# Side-chain swaps in a minibinder for a bacterial polyketide cyclase family protein

The target is a polyketide cyclase/dehydrase/lipid transport protein from Rudaeicoccus suwonensis. Its site is a largely hydrophobic surface where a helical stretch meets strands and loops.

Target sequence: MLGSVKPLVVQAYSTASVDRLWEVVTDWNRHGSYFPLTTMRIEPGAPGVGQEFAGTTAVGPVRFVDSMVVTQWQPPGRDGCFAIRKTGRLLAGTATVRVQPEGDGSRITWTTDAGPRPQWLGRIVAPVSRVAGRLIYGRVVTGMAKAAARDD

Starting minibinder, 89 residues: DRELLRRLVKALFRVVEVAEDGDSSREERQEARRSLARAVRRVLERADDDDEDDEFKFAVILLLIEAAQVSPEVGRLLARELEKALRRR

All structures and binding effects described here are computed, not measured. Each mutant is built from, and compared with, the best design so far. Swapped residues belong to the binder, and the residues they touch belong to the target.

## Mutant 1

Consider arginine 2 to isoleucine and leucine 86 to tryptophan. Arg2, in helix 1, rests against Trp120 and Ile124; Leu86, in helix 4, meets Pro61. Do the swaps raise, lower or preserve binding?

Prediction: They lower it, so the starting design stays. Trp86 still meets Pro61, but Ile2 only grazes Ile124. Losing the Trp120 contact may contribute.

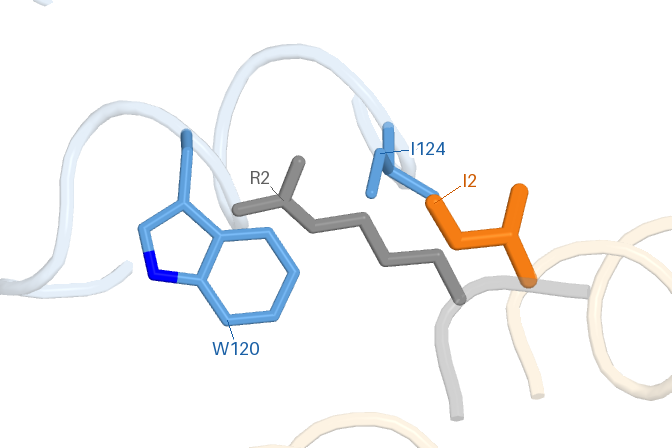
Arginine 2 (gray) to isoleucine (orange), beside target Trp120 and Ile124 (blue). In every panel, a dashed line is a polar contact in that particular model; the description keeps to bonds found in a majority of the models.

## Mutant 2

What's the verdict on valine 9 to tryptophan, valine 70 to lysine and leucine 82 to tyrosine? Val9 touches Val128, and Leu82 covers Val59, Pro61 and Val62. Val70, in helix 3, meets Ala132 and Ile136 while its backbone hydrogen-bonds to Arg139.

Prediction: Unfavourable, with much weaker binding. No reliable complex emerges. Extra bulk, or a positive charge near target Arg139, could be responsible.

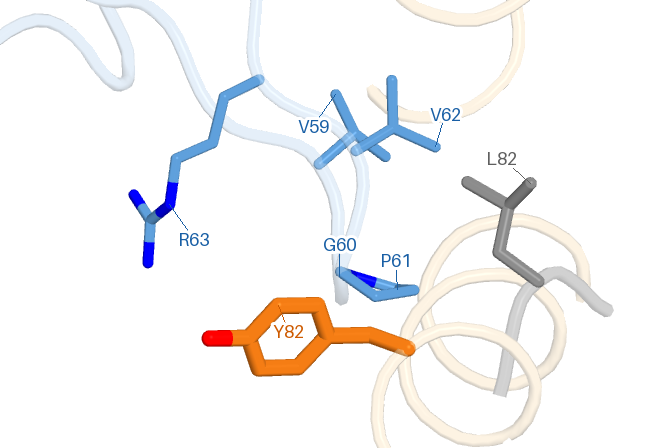
Leucine 82 to tyrosine, overlaid on the earlier pose near target Val59, Pro61 and Val62.

## Mutant 3

Is the mutant with leucine 62 to methionine and glutamine 69 to leucine predicted to bind more strongly? In helix 3, Leu62 contacts Pro116. Gln69 lies against Pro36, Thr57 and Ile136, hydrogen-bonding to Thr38 and the Pro36 backbone.

Prediction: No, it appears to bind far more weakly, and its placement is uncertain. Leucine's side chain cannot make glutamine's hydrogen bonds, a plausible cost, though methionine may also matter.

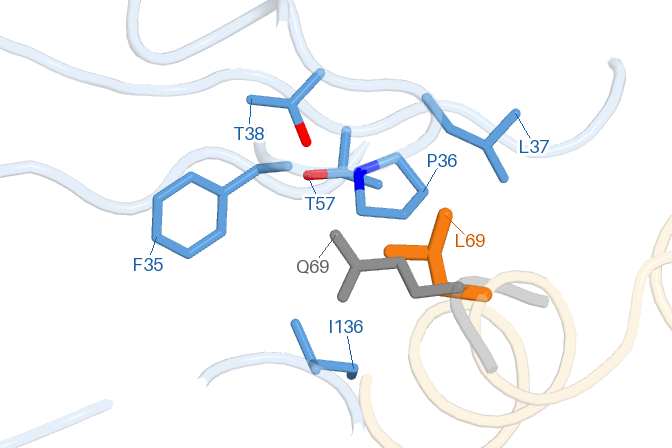
Glutamine 69 to leucine, overlaid on the earlier pose near target Pro36, Thr38, Thr57 and Ile136.

## Mutant 4

How do glutamate 17 to leucine, alanine 59 to glycine and glutamate 83 to tyrosine affect binding strength? Glu17 has no stable target partner, Ala59 in helix 3 touches Leu121, and Glu83 touches Pro61.

Prediction: Binding strength increases, and all three swaps carry forward. Gly59 only brushes Leu121, while Leu17 and Tyr83 make no lasting contact. The binder shifts, bringing its Leu62 onto target Val125 and its Ile65 onto target Pro36 but off Ala58 and Phe64. These contacts do not clearly explain the gain.

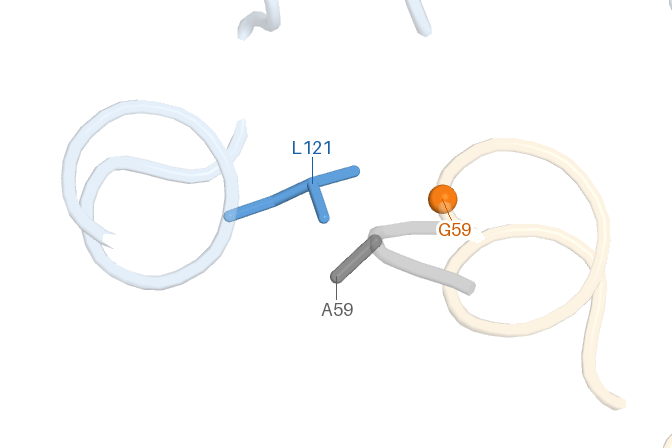
Alanine 59 to glycine, beside target Leu121.

## Mutant 5

Consider valine 9 to threonine and isoleucine 61 to proline. Val9 grazes Ile124 and Val128; Ile61 lies across strand residues Thr57, Val59, Val62, Arg63 and Phe64. Does binding rise, fall or hold?

Prediction: It falls. In a shifted pose, Thr9 meets Val128 and Pro61 retains only target Val62. Proline lacks a backbone amide hydrogen and probably distorts helix 3.

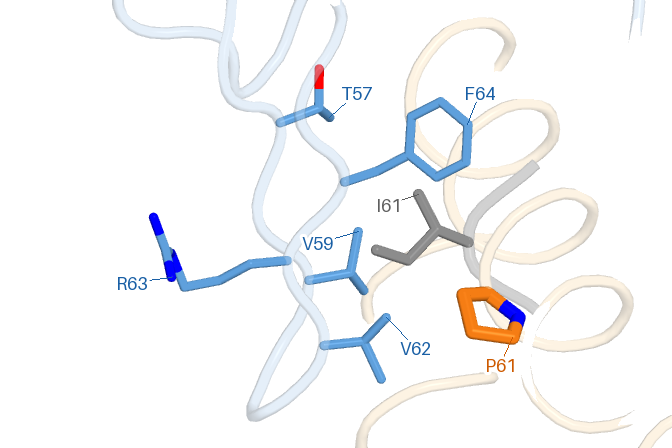
Isoleucine 61 to proline, facing target Thr57, Val59, Val62 and Phe64.

## Mutant 6

What's the verdict on phenylalanine 58 to lysine and alanine 67 to lysine, both in helix 3? Phe58 nestles among Phe64, Leu90, Leu91, Pro116 and Leu121; Ala67 just reaches Val128.

Prediction: Strongly unfavourable, with weaker binding and no dependable pose. Replacing an aromatic ring with a charge in so hydrophobic a pocket is probably costly.

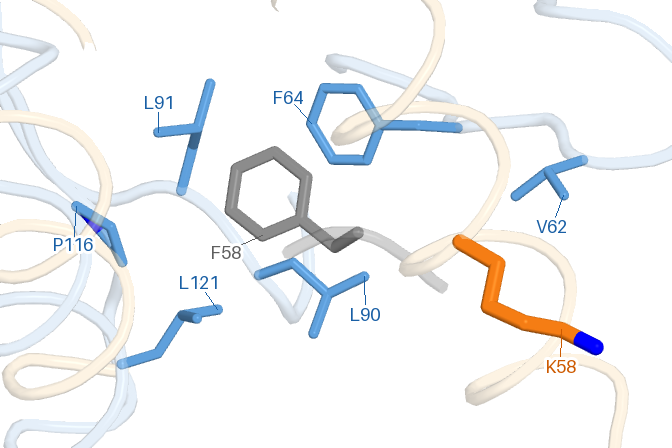
Phenylalanine 58 to lysine, overlaid on the earlier pose among target Phe64, Leu90, Leu91, Pro116 and Leu121.

## Mutant 7

Are valine 9 to asparagine and leucine 86 to threonine predicted to strengthen binding? Val9 lightly contacts Ile124 and Val128, and Leu86 now rests on Gly60.

Prediction: No, binding appears weaker. Asn9 settles against Ile124, while Thr86 has no stable partner. Both swaps add polarity, which may suit these nonpolar surfaces poorly.

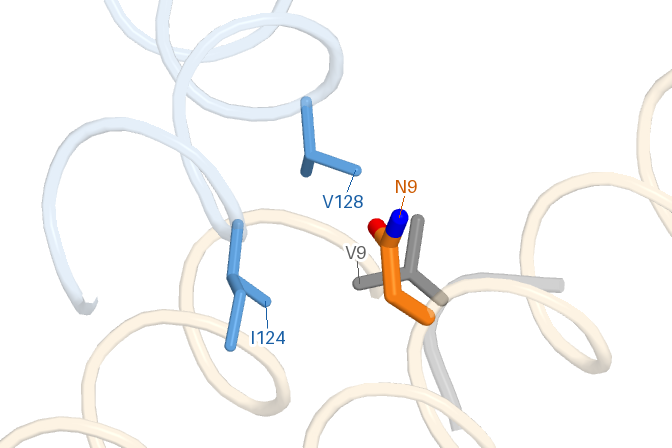
Valine 9 to asparagine, beside target Ile124 and Val128.

## Mutant 8

What is the impact of isoleucine 61 to leucine and leucine 63 to tyrosine? Ile61 spans the target's strands, including Val62 and Phe64, while Leu63 presses on the helical Val125 and Val128.

Prediction: Binding strength decreases sharply, and the binder cannot be placed reliably. Tyrosine may be too large beside the valines, although altered branching at position 61 could also hurt.

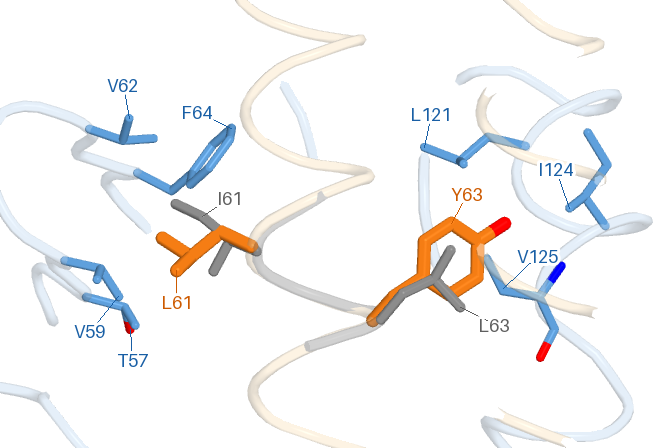
Isoleucine 61 to leucine and leucine 63 to tyrosine, with target Val59, Val62, Phe64 and Val125.

## Mutant 9

Consider leucine 12 to phenylalanine and leucine 63 to glutamine. Leu12, in helix 1, skims Val128; Leu63 sits against Val125 and Val128. Do the swaps raise, lower or preserve binding?

Prediction: They lower it greatly. Phe12 finds no lasting partner, Gln63 scarcely reaches Val125, and the binder moves, breaking the salt bridge from its Asp54 to target Arg89. Polar glutamine likely substitutes poorly for leucine against the valines.

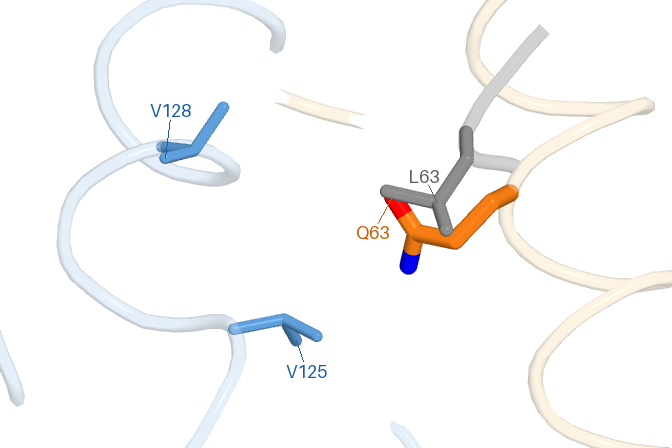
Leucine 63 to glutamine, beside target Val125 and Val128.

## Mutant 10

What's the verdict on arginine 2 to tryptophan, phenylalanine 58 to tyrosine and leucine 64 to methionine? Arg2 touches Trp120, Phe58 occupies its hydrophobic pocket, and Leu64 brushes Val59.

Prediction: Unfavourable, with far weaker binding and no trustworthy pose. The pocket may not accommodate tyrosine's hydroxyl, but the three effects cannot be separated.

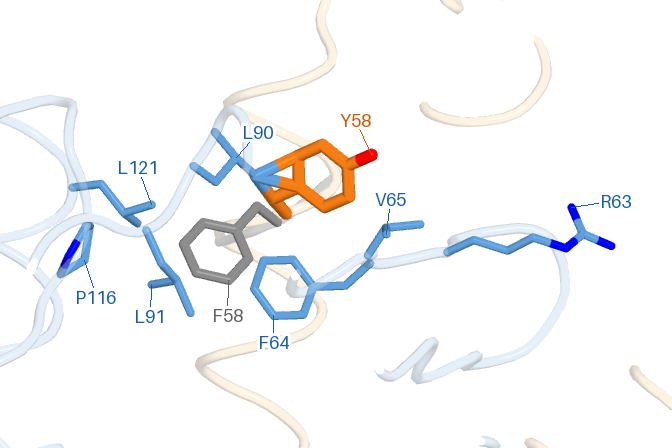
Phenylalanine 58 to tyrosine, among target Phe64, Leu90, Leu91, Pro116 and Leu121.

## Mutant 11

Is the mutant with aspartate 54 to tyrosine, lysine 57 to valine and leucine 82 to tyrosine predicted to bind more strongly? Asp54 forms a salt bridge with Arg89, Lys57 touches Val62, and Leu82 touches Val59.

Prediction: No, it appears comparable and is not kept. Tyr54 meets Leu90, Tyr82 meets Pro61, and Val57 has no steady partner. New packing may offset the lost contacts. This tolerance hints that Tyr82 is not the main problem in mutant 2.

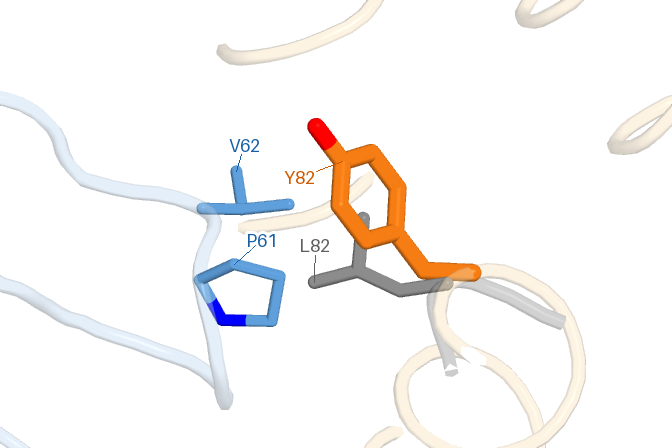
Leucine 82 to tyrosine near target Pro61 and Val62, with the old binder overlaid on the new pose.

## Mutant 12

How do phenylalanine 58 to isoleucine and leucine 63 to tryptophan affect binding strength? Phe58 fills the pocket that includes Leu90 and Leu91; Leu63 contacts Val125 and Val128.

Prediction: Binding strength drops steeply. Ile58 retains only Leu90. Trp63 keeps both valines, but the pose shifts and helix 1 loses contacts with target Trp120, Ile124 and Pro127. An underfilled pocket and excess bulk at position 63 are both plausible causes.

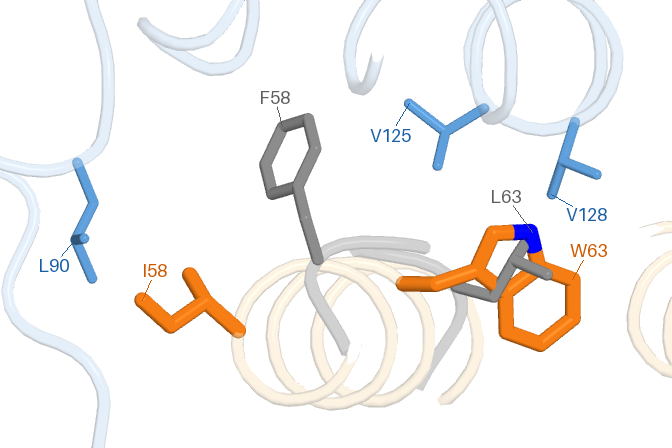
Phenylalanine 58 to isoleucine and leucine 63 to tryptophan near target Leu90, Val125 and Val128, with the old binder overlaid on the new pose.

## Mutant 13

Consider aspartate 50 to histidine and glutamate 55 to aspartate. Asp50, in a loop, has no stable target partner. Glu55, in helix 3, touches Pro118 and hydrogen-bonds to Trp120. Does binding rise, fall or hold?

Prediction: It rises, making this the best design so far. His50 stays unengaged, and Asp55 rests against Pro118 and Trp120 without the hydrogen bond. As the binder shifts and trades contacts, its Leu62 regains target Pro116 and its Ile65 regains target Phe64. The shorter acid may allow a better fit, though His50 could contribute indirectly.

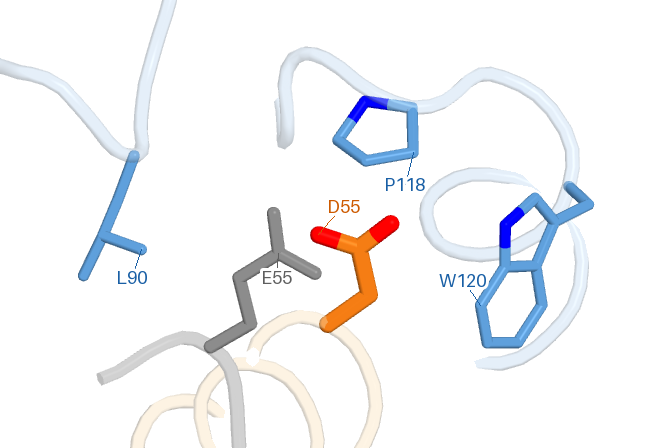
Glutamate 55 to aspartate, near target Leu90, Pro118 and Trp120.

## Mutant 14

What's the verdict on aspartate 54 to lysine, leucine 62 to valine and glycine 75 to alanine? Asp54 now lacks a steady partner, Leu62 contacts Leu91 and Pro116, and Gly75, in helix 4, grazes Val59.

Prediction: Unfavourable, with weaker binding. Lys54 remains unengaged and Ala75 brushes Leu37 and Val59. The binder's new Val62 only skims Val125 and Ser129, suggesting it is too short to reach leucine's partners.

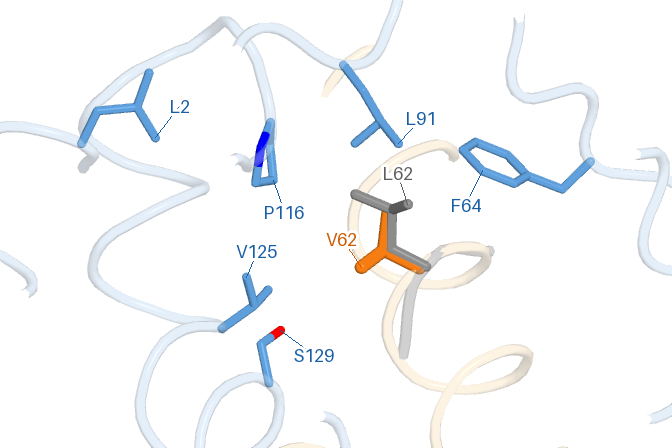
Leucine 62 to valine, with target Leu91, Pro116, Val125 and Ser129.

## Mutant 15

Are arginine 2 to glutamate and isoleucine 65 to valine predicted to strengthen binding? Arg2 lies against Trp120 and Ile124; Ile65 covers Thr57, Ala58, Val59 and Phe64.

Prediction: No, binding appears comparable, and neither swap is kept. Glu2 holds both partners, while Val65 retains Thr57 and Phe64. Packing may matter more than charge at position 2.

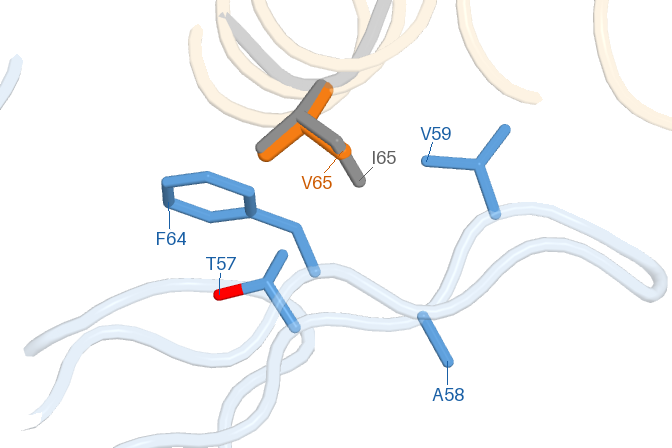
Isoleucine 65 to valine, facing target Thr57, Ala58, Val59 and Phe64.

## Mutant 16

What is the impact of phenylalanine 13 to valine and valine 70 to alanine? Phe13, in helix 1, grazes Pro127 and Val131. Val70 touches Ala132 and Ile136, with a backbone hydrogen bond to Arg139.

Prediction: Binding strength increases, and both swaps are kept. Val13 sits against Pro127 and Val128, while Ala70 meets Ala132 and Leu135 and preserves the backbone bond. Binder Val9 gains target Pro127, and binder Glu20 forms a salt bridge with target Arg139. Smaller side chains may let the helices nest more closely.

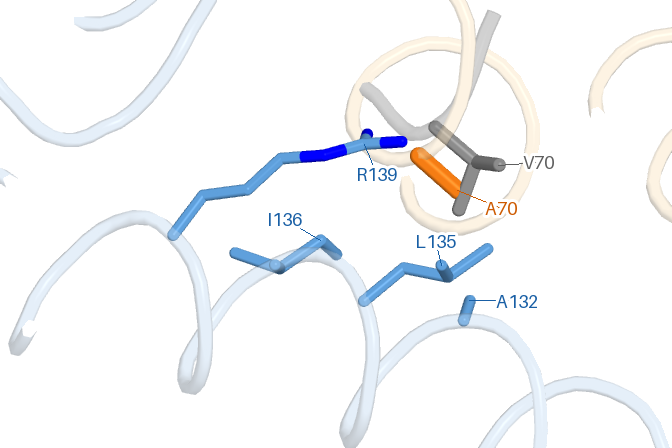
Valine 70 to alanine, near target Ala132, Leu135, Ile136 and Arg139.

## What this target wants

Mutant 16 is the overall best and is predicted to bind far more strongly than the starting design. It combines the swaps of mutants 4, 13 and 16.

Final sequence: DRELLRRLVKALVRVVLVAEDGDSSREERQEARRSLARAVRRVLERADDHDEDDDFKFGVILLLIEAAQASPEVGRLLARELYKALRRR

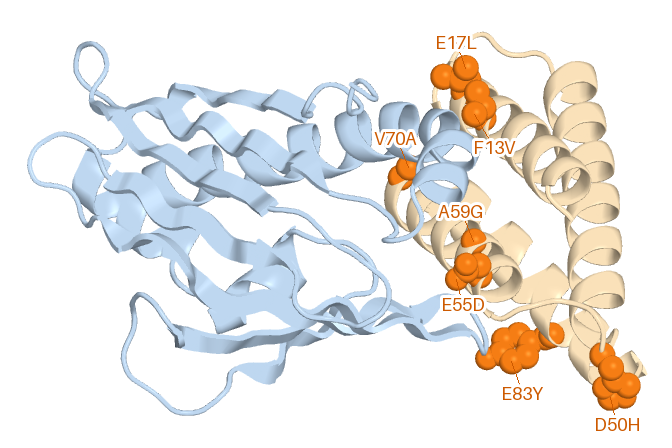
The final complex, with the target pale blue, the binder pale orange and side chains that differ from the start as orange spheres.

The predictions favour an interface carried by the binder's helix 3. Phe58 fills the hydrophobic pocket, Leu62 reaches target Leu91 and Pro116, and Leu63 fits target Val125 and Val128. Binder Ile61 and Ile65 cover the strands, with valine apparently tolerated at 65. Polar groups have specific partners: binder Gln69 hydrogen-bonds to target Pro36 and Thr38, and the untested Glu66 to target Ser129.

Around this core, the predictions favour smaller binder residues, namely Val13, Asp55, Gly59 and Ala70, though none is tested alone. Helix 1 adds nonpolar packing along the target's helix, and helix 4 covers the loop at target Pro61.

The predictions disfavour mutants that replace binder Phe58, Ile61, Leu62, Leu63 or Gln69, even conservatively, and those with polar or very bulky residues at position 9 or lysine at 70. Because the swaps come in groups, each caution is an inference.